# Mutations at the interface of a nanobody and HisH

The starting design was a nanobody (VHH) modelled against imidazole glycerol phosphate synthase subunit HisH from Ramlibacter. All structures and outcomes here reflect how a structure prediction model saw the interface, and none was measured in a laboratory.

Target sequence (possibly a single domain): MKVTVVNLGVNNIRSVIGALEHVGIDAAVASSPNELGPVCLIPGIGHFGFVTKLMERQGWIEALRTHVAQDKPLLGICLGMQLLFKESVEAPGAEGLGLLEGRVGNMADFPLAGERVPVTGWRRLESADAQVGGRNMYFNHSYGLAADHPQCLASYSYGNARVAAIVGRGRVMGLQFHPEKSGLAGLHLLKHCIEKISTGSPDV

Starting nanobody: EVKLVESGGGLVQPGGSLRLSCAASGSTFIFDEMGWYRQTPGKQRDLVADILIDGYASYGDSVKGRFTISRDNTKNTVYLQMNSLKPEDTAVYYCYGYKIGHPVYWGQGTQVTVSS

Predicted complex (target, then binder):
Amino acid sequence: MKVTVVNLGVNNIRSVIGALEHVGIDAAVASSPNELGPVCLIPGIGHFGFVTKLMERQGWIEALRTHVAQDKPLLGICLGMQLLFKESVEAPGAEGLGLLEGRVGNMADFPLAGERVPVTGWRRLESADAQVGGRNMYFNHSYGLAADHPQCLASYSYGNARVAAIVGRGRVMGLQFHPEKSGLAGLHLLKHCIEKISTGSPDV
Amino acid sequence: EVKLVESGGGLVQPGGSLRLSCAASGSTFIFDEMGWYRQTPGKQRDLVADILIDGYASYGDSVKGRFTISRDNTKNTVYLQMNSLKPEDTAVYYCYGYKIGHPVYWGQGTQVTVSS
Repeated sequence: MKVTVVNLGVNNIRSVIGALEHVGIDAAVASSPNELGPVCLIPGIGHFGFVTKLMERQGWIEALRTHVAQDKPLLGICLGMQLLFKESVEAPGAEGLGLLEGRVGNMADFPLAGERVPVTGWRRLESADAQVGGRNMYFNHSYGLAADHPQCLASYSYGNARVAAIVGRGRVMGLQFHPEKSGLAGLHLLKHCIEKISTGSPDV
Repeated sequence: EVKLVESGGGLVQPGGSLRLSCAASGSTFIFDEMGWYRQTPGKQRDLVADILIDGYASYGDSVKGRFTISRDNTKNTVYLQMNSLKPEDTAVYYCYGYKIGHPVYWGQGTQVTVSS
């Protein structure tokens, strides 16, 4: 299996490449939109507003929308998950890919019961998928979605909030956590998610 | 300490012009992106315009064709030329700057009022 990692020049691709290779996935790098392979992964760091502008200038927005319109798998990690949405409260007026419905919200507006923002540390996933539920993953994020989002596939509890950990629709999936930083279980979960969108996504 | 200071706000009649400036001080780096948001009381900040380090600019729909953003990287300064001003442009205008790996830096805001 071959996965193309999108290199925006400003995202941390080395850890994700290492994670993919550890689980036997051939990792290719695309440094321009014409280098996208059949299965793509967007790792993410930084600010939603800046990254969406960079992606628009470099032609990534159009290319990734076309990729998904052709029914080709796309996985986003952390900021890369948030880029799958059209909007984020992190940068009002900035436009993401718009491949999933909804608007990325501010964790500070969730019912946190005194828990801190940003959300940092290890959280146990809840999911109907037995290969996902019960796993502990590493989170570090200030923006996200509530678990009642219709495209939520896995969640975690934080204060009185239930937070989306995995979102997806069809061959598009986003992980709010960092599987590449979540130990061996994180690497295996990354492989599982890629396989799921590559062989067809079961309806939930 | 990095600080962003806006200037150039004020009162202007409809159809008039203003030029806002925002200068960064205390920085050892040039921002990867600078820009402007505006806010009216009780509303979220609206994106007005932004500009990348290489001069690539984007505009909010309500200001396209009337506003022009520019930057001078030697002065680490961003400008907003506002023409054909409307009462709807009345707001506090906030400058921001983003450097990869840093939190977003915000100015204190400058009032723009468009009224006859």

Residues are numbered sequentially along each chain, not by an antibody scheme. The nanobody sat across a target helix bearing F50, K53 and R57, and over the neighbouring loops. In CDR1, D32 and E33 lay against target F50. In CDR2, D50 and D54 formed salt bridges with target K53 and R57, respectively, with L52, Y56 and S58 resting on the same helix. In CDR3, Y98, I100 and V104 together covered target V10, H47 and F50. Framework residues Y37 and L47 met the target loop at P92 and G93.

Each round mutated the parent sequence, meaning the best design up to that point.

## The lysine salt bridge and the rim of the site

Round 1 introduced D50→E in CDR2, where the aspartate had lain against target K53 and formed a salt bridge with it. Predicted binding was greatly reduced, and the starting design remained the parent. The variant could not be placed reliably on the target. Because glutamate keeps the charge but is one methylene longer, the site probably required a particular reach as well as an acid.

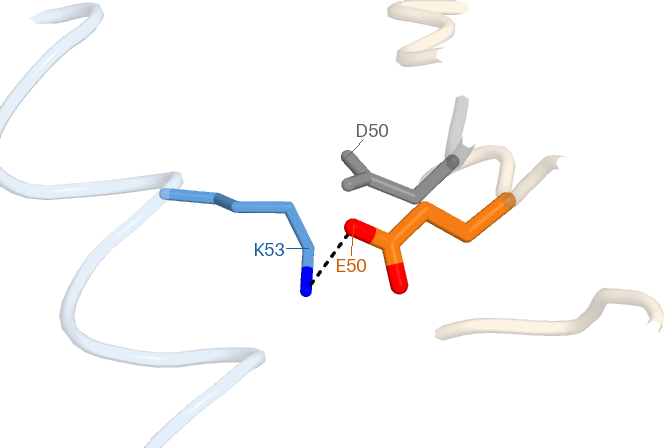
D50→E beside target K53, with the old side chain in gray, the new one in orange and target residues in blue. These views use one predicted model apiece and draw its polar contacts as dashes; a bond that most other predictions lack is treated as absent in the text.

Round 2 combined T28→I + E33→Q + V104→K. In CDR1, T28 had made no consistent target contact and E33 had touched target F50, while V104 in CDR3 had rested on target H47. The combination was expected to enhance affinity and became the parent sequence. I28 also stayed clear of the target, Q33 kept the F50 contact, and K104 added a hydrogen bond to H47. Removing a charge beside a phenyl ring could have helped, as could the new bond, but this round did not separate the three mutations.

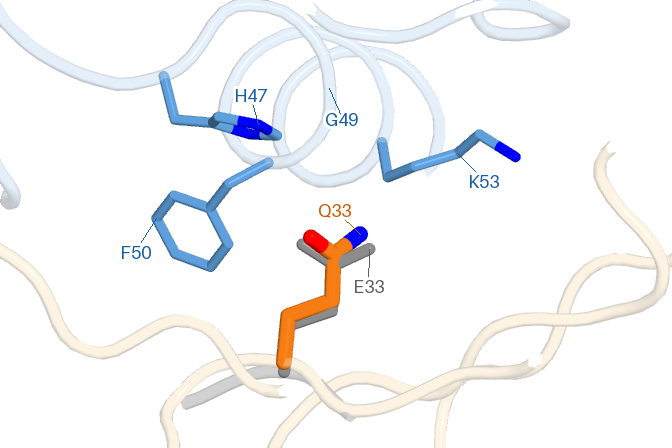
E33→Q among target H47, G49, F50 and K53.

Round 3 followed with Q33→M, replacing the glutamine that touched target F50. The variant scored below the parent and was dropped. M33 still met F50, and binder Y56 and S58 gained a contact and a hydrogen bond, respectively, with target K53. However, binder Y37 lost its hydrogen bond to the backbone of target P92. A small shift in seating may have cost more than it gained, and hydrophobicity alone was evidently insufficient at position 33.

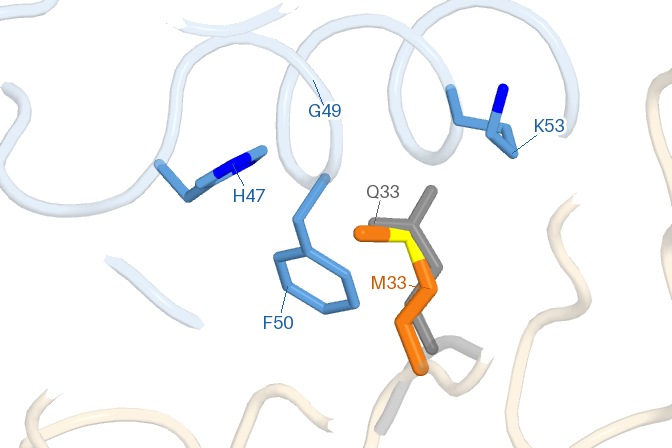
Q33→M with target H47, G49, F50 and K53.

## The CDR3 tyrosine and the helix-facing side of CDR2

In round 4, Y98→T replaced a CDR3 tyrosine that had lain against target H47 and F50 and hydrogen-bonded to the H47 backbone. This was predicted to diminish binding sharply and was not kept. No dependable binding mode emerged. Threonine has a hydroxyl too, but was probably too short to reach the backbone or cover the two target rings.

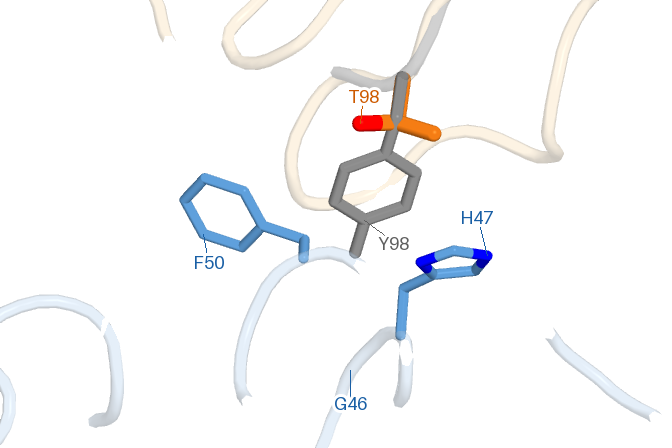
Y98→T laid onto the parent's pose, near target G46, H47 and F50.

Round 5 tested S58→N at a CDR2 serine in contact with target K53. It scored far below the parent, which was retained. The model did not settle on a complex, so no new contacts could be assigned. The larger amide may have crowded the lysine.

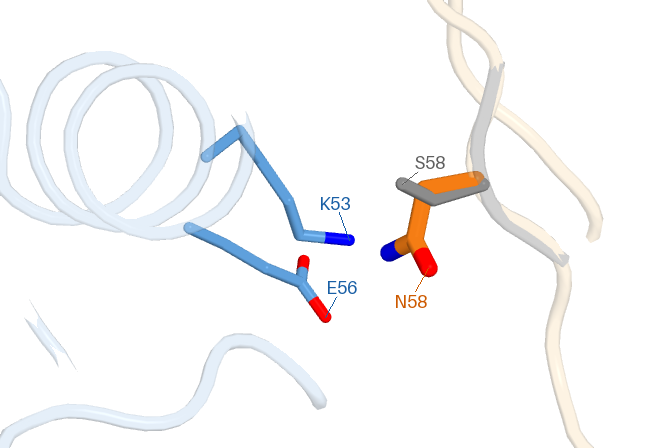
S58→N superimposed on the parent's pose, with target K53 and E56.

Round 6 returned to the tyrosine that contacted target H47 and F50, with Y98→R. Predicted binding was reduced, and the mutation was discarded. The nanobody adopted a different pose, in which R98 touched target G24 and formed a salt bridge with target D26. Arginine apparently could not stand in for the aromatic ring at the original site, and the alternative charge pair did not make up the loss.

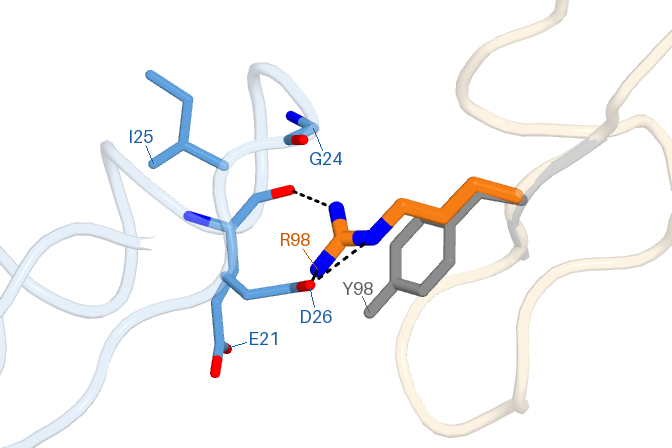
Y98→R near target E21, G24, I25 and D26, with the parent nanobody laid onto the new pose.

Round 7 changed all three CDRs through D32→H + L52→M + Y98→L. D32 had touched target F50, L52 had spanned F50, K53 and R57, and Y98 had engaged H47 and F50. The set was expected to reduce affinity severely and was not carried forward. Its placement on the target was uncertain. Loss of the tyrosine was a plausible cause, given rounds 4 and 6, although all three mutations altered the surroundings of F50.

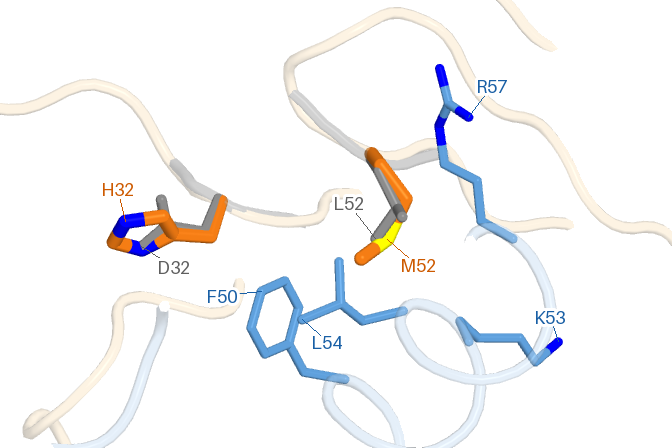
L52→M and D32→H overlaid on the parent's pose, with target F50, K53, L54 and R57.

Round 8 comprised D54→L + S58→H + K104→R. In the parent, D54 had formed the salt bridge with target R57, S58 had touched K53, and K104 had contacted and hydrogen-bonded to H47. The variant scored far below the parent and was set aside. No reliable complex was obtained. Leucine cannot form a salt bridge, and histidine added bulk where asparagine had already been unfavourable, but the individual effects were unresolved.

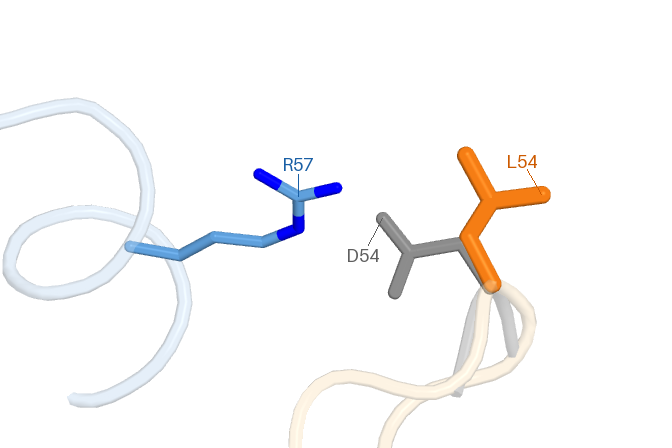
D54→L beside target R57, with the variant laid onto the parent's pose.

The mutation in round 9 was Y56→T, at a CDR2 tyrosine resting against target R57. Predicted binding was strongly reduced, leaving the parent in place. The model found no convincing orientation for the variant. An aromatic ring offers arginine a broad face for stacking or cation–π interaction, which threonine presumably could not replace.

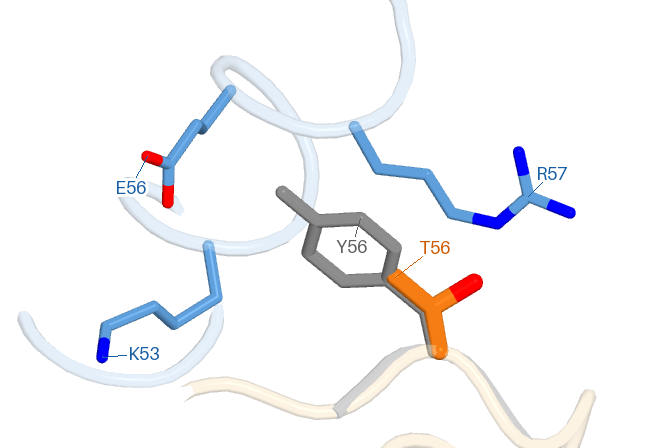
Y56→T superimposed on the parent's pose, near target K53, E56 and R57.

Round 10 applied D50→S to the salt-bridge partner of target K53. This was predicted to diminish binding greatly and was rejected. The binding mode was again undefined. Serine is small and polar but uncharged, so together with round 1 the result suggested that both the charge and the length of aspartate mattered.

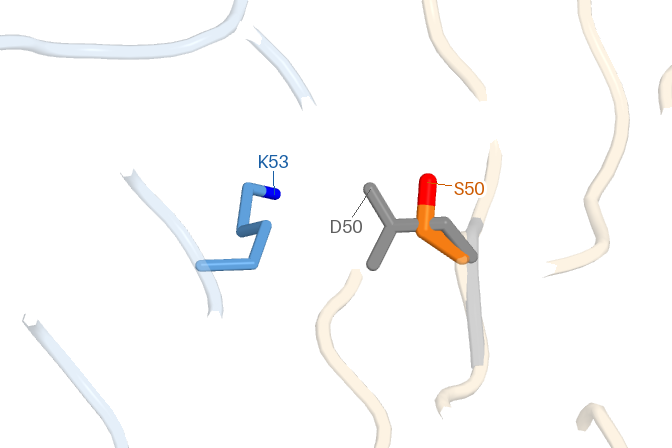
D50→S beside target K53, overlaid on the parent's pose.

In round 11, Y98→G removed the side chain that had covered target H47 and F50. The variant scored far below the parent and was not retained. It could not be positioned with any certainty. Glycine probably left a gap beside the target rings and may also have loosened CDR3.

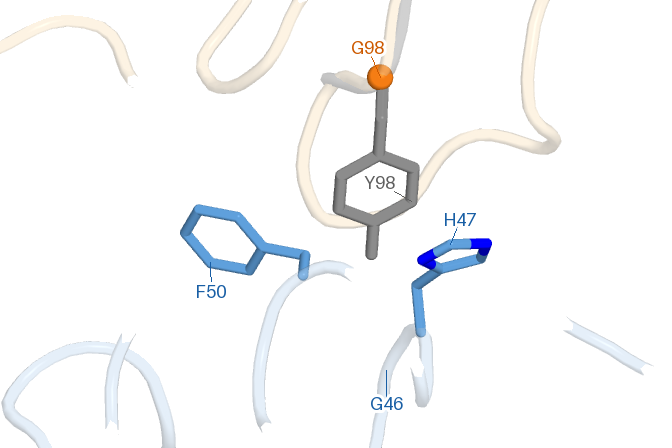
Y98→G laid onto the parent's pose, with target G46, H47 and F50.

Round 12 brought together D32→E + D54→Y + Y98→A. The original residues had contacted target F50, paired with R57, and engaged H47 and F50, respectively. A large reduction in affinity was expected, so the parent stood. No trustworthy interface was modelled. Truncating Y98 might alone have explained this, so little could be concluded about positions 32 and 54.

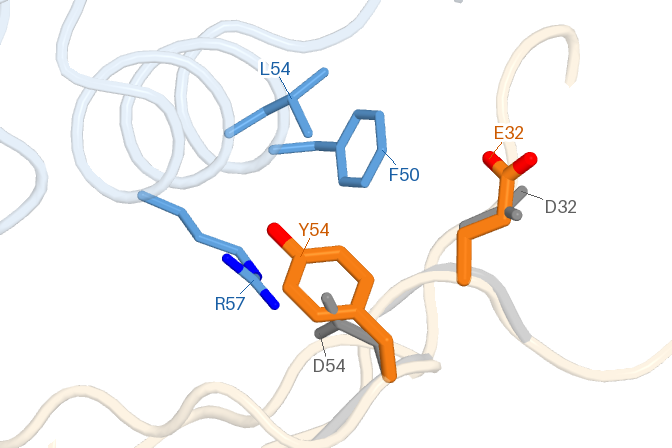
D54→Y and D32→E superimposed on the parent's pose, with target F50, L54 and R57.

## Side chains around target H47 and F50

Round 13 made the reversion K104→V, removing a lysine that had touched target H47 and hydrogen-bonded to it. Predicted binding was greatly improved, and the variant became the parent sequence. V104 kept the contact without the hydrogen bond. The contacts did not explain so large a gain, although a compact nonpolar group may have avoided the cost of ordering and partly desolvating a lysine. The result also implied that the benefit in round 2 had come from T28→I, E33→Q or both, despite the lysine.

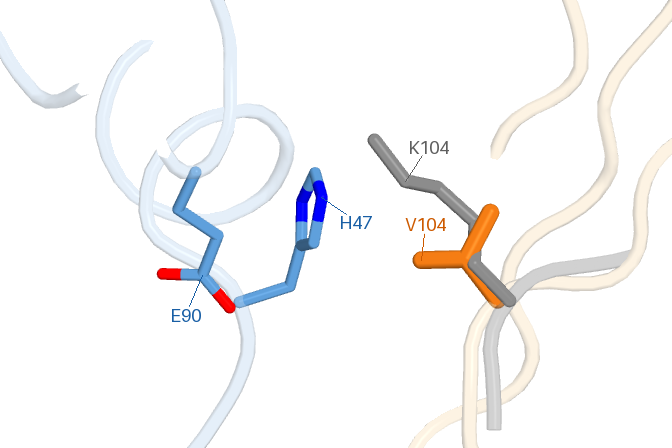
K104→V with target H47 and E90.

Round 14 introduced Q33→Y, where the glutamine had contacted only target F50. The mutation was predicted to boost binding and was carried forward. Y33 reached target H47, G49, F50 and K53. Binder L52 also gained a contact with target L54, Y56 gained one with K53, and S58 switched from simply touching K53 to hydrogen-bonding with it. The broad, rigid ring probably filled the space between loop and helix better than glutamine. Unlike methionine in round 3, it also preserved the hydrogen bond from binder Y37 to target P92.

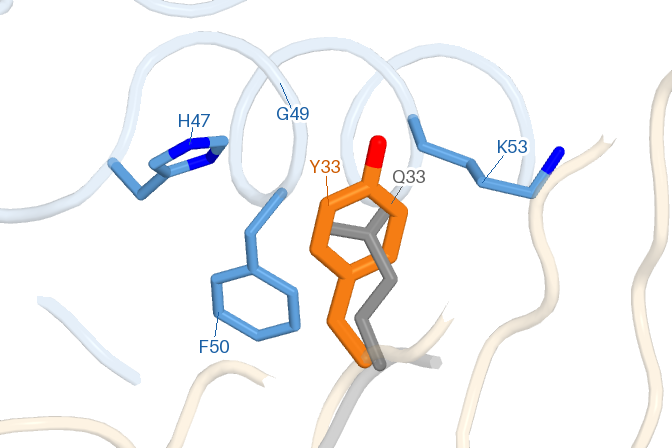
Q33→Y among target H47, G49, F50 and K53.

Round 15 combined Y33→L + I51→D + L52→M. Y33 had contacted target H47, G49, F50 and K53, I51 in CDR2 had only grazed K53, and L52 had lain along F50, K53, L54 and R57. The variant scored far below the parent and was dropped. L33 retained only F50 and K53, D51 had no consistent target contact, and M52 lost R57. Binder L47 also lost contact with target G93, as did binder Y98 with target G46. The smaller footprint could account for the decline, and an acid at the usually inward-facing position 51 may have disturbed CDR2, but no single mutation could be held responsible.

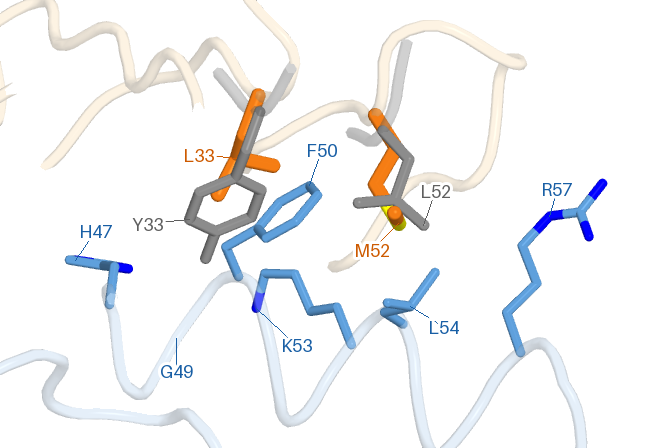
L52→M and Y33→L with target H47, G49, F50, K53, L54 and R57.

## The resulting design and the preferences of the site

The best design was that of round 14, which differed from the start by T28→I + E33→Y. It scored far above the starting design, and its interface was predicted with confidence.

Best sequence: EVKLVESGGGLVQPGGSLRLSCAASGSIFIFDYMGWYRQTPGKQRDLVADILIDGYASYGDSVKGRFTISRDNTKNTVYLQMNSLKPEDTAVYYCYGYKIGHPVYWGQGTQVTVSS

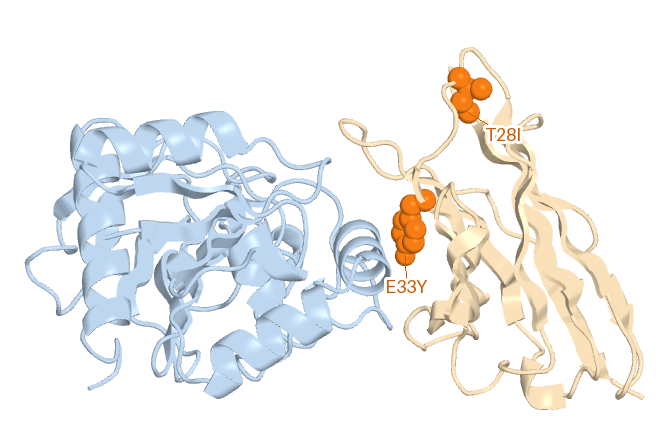
The whole final complex, with the target in pale blue, the nanobody in pale orange and the side chains that differ from the start as orange spheres.

The predictions favoured aromatic cover for target H47 and F50, supplied by tyrosines at binder positions 33 and 98, with a compact valine at 104. Along the target helix, they favoured a short acid at binder position 50 and a small serine at 58 for K53, and a tyrosine at 56 for R57. Binder D32, L52 and D54 also contributed contacts but were changed only in combinations, while Y37, L47 and I100 were never varied. I28 had no demonstrated role of its own.

The models disfavoured shrinking Y98 or Y56, lengthening or neutralizing D50, enlarging S58, and placing methionine at 33, arginine at 98 or lysine at 104. Overall, they favoured close-fitting rings and a precisely placed salt bridge over long, flexible side chains, even where those offered an extra hydrogen bond.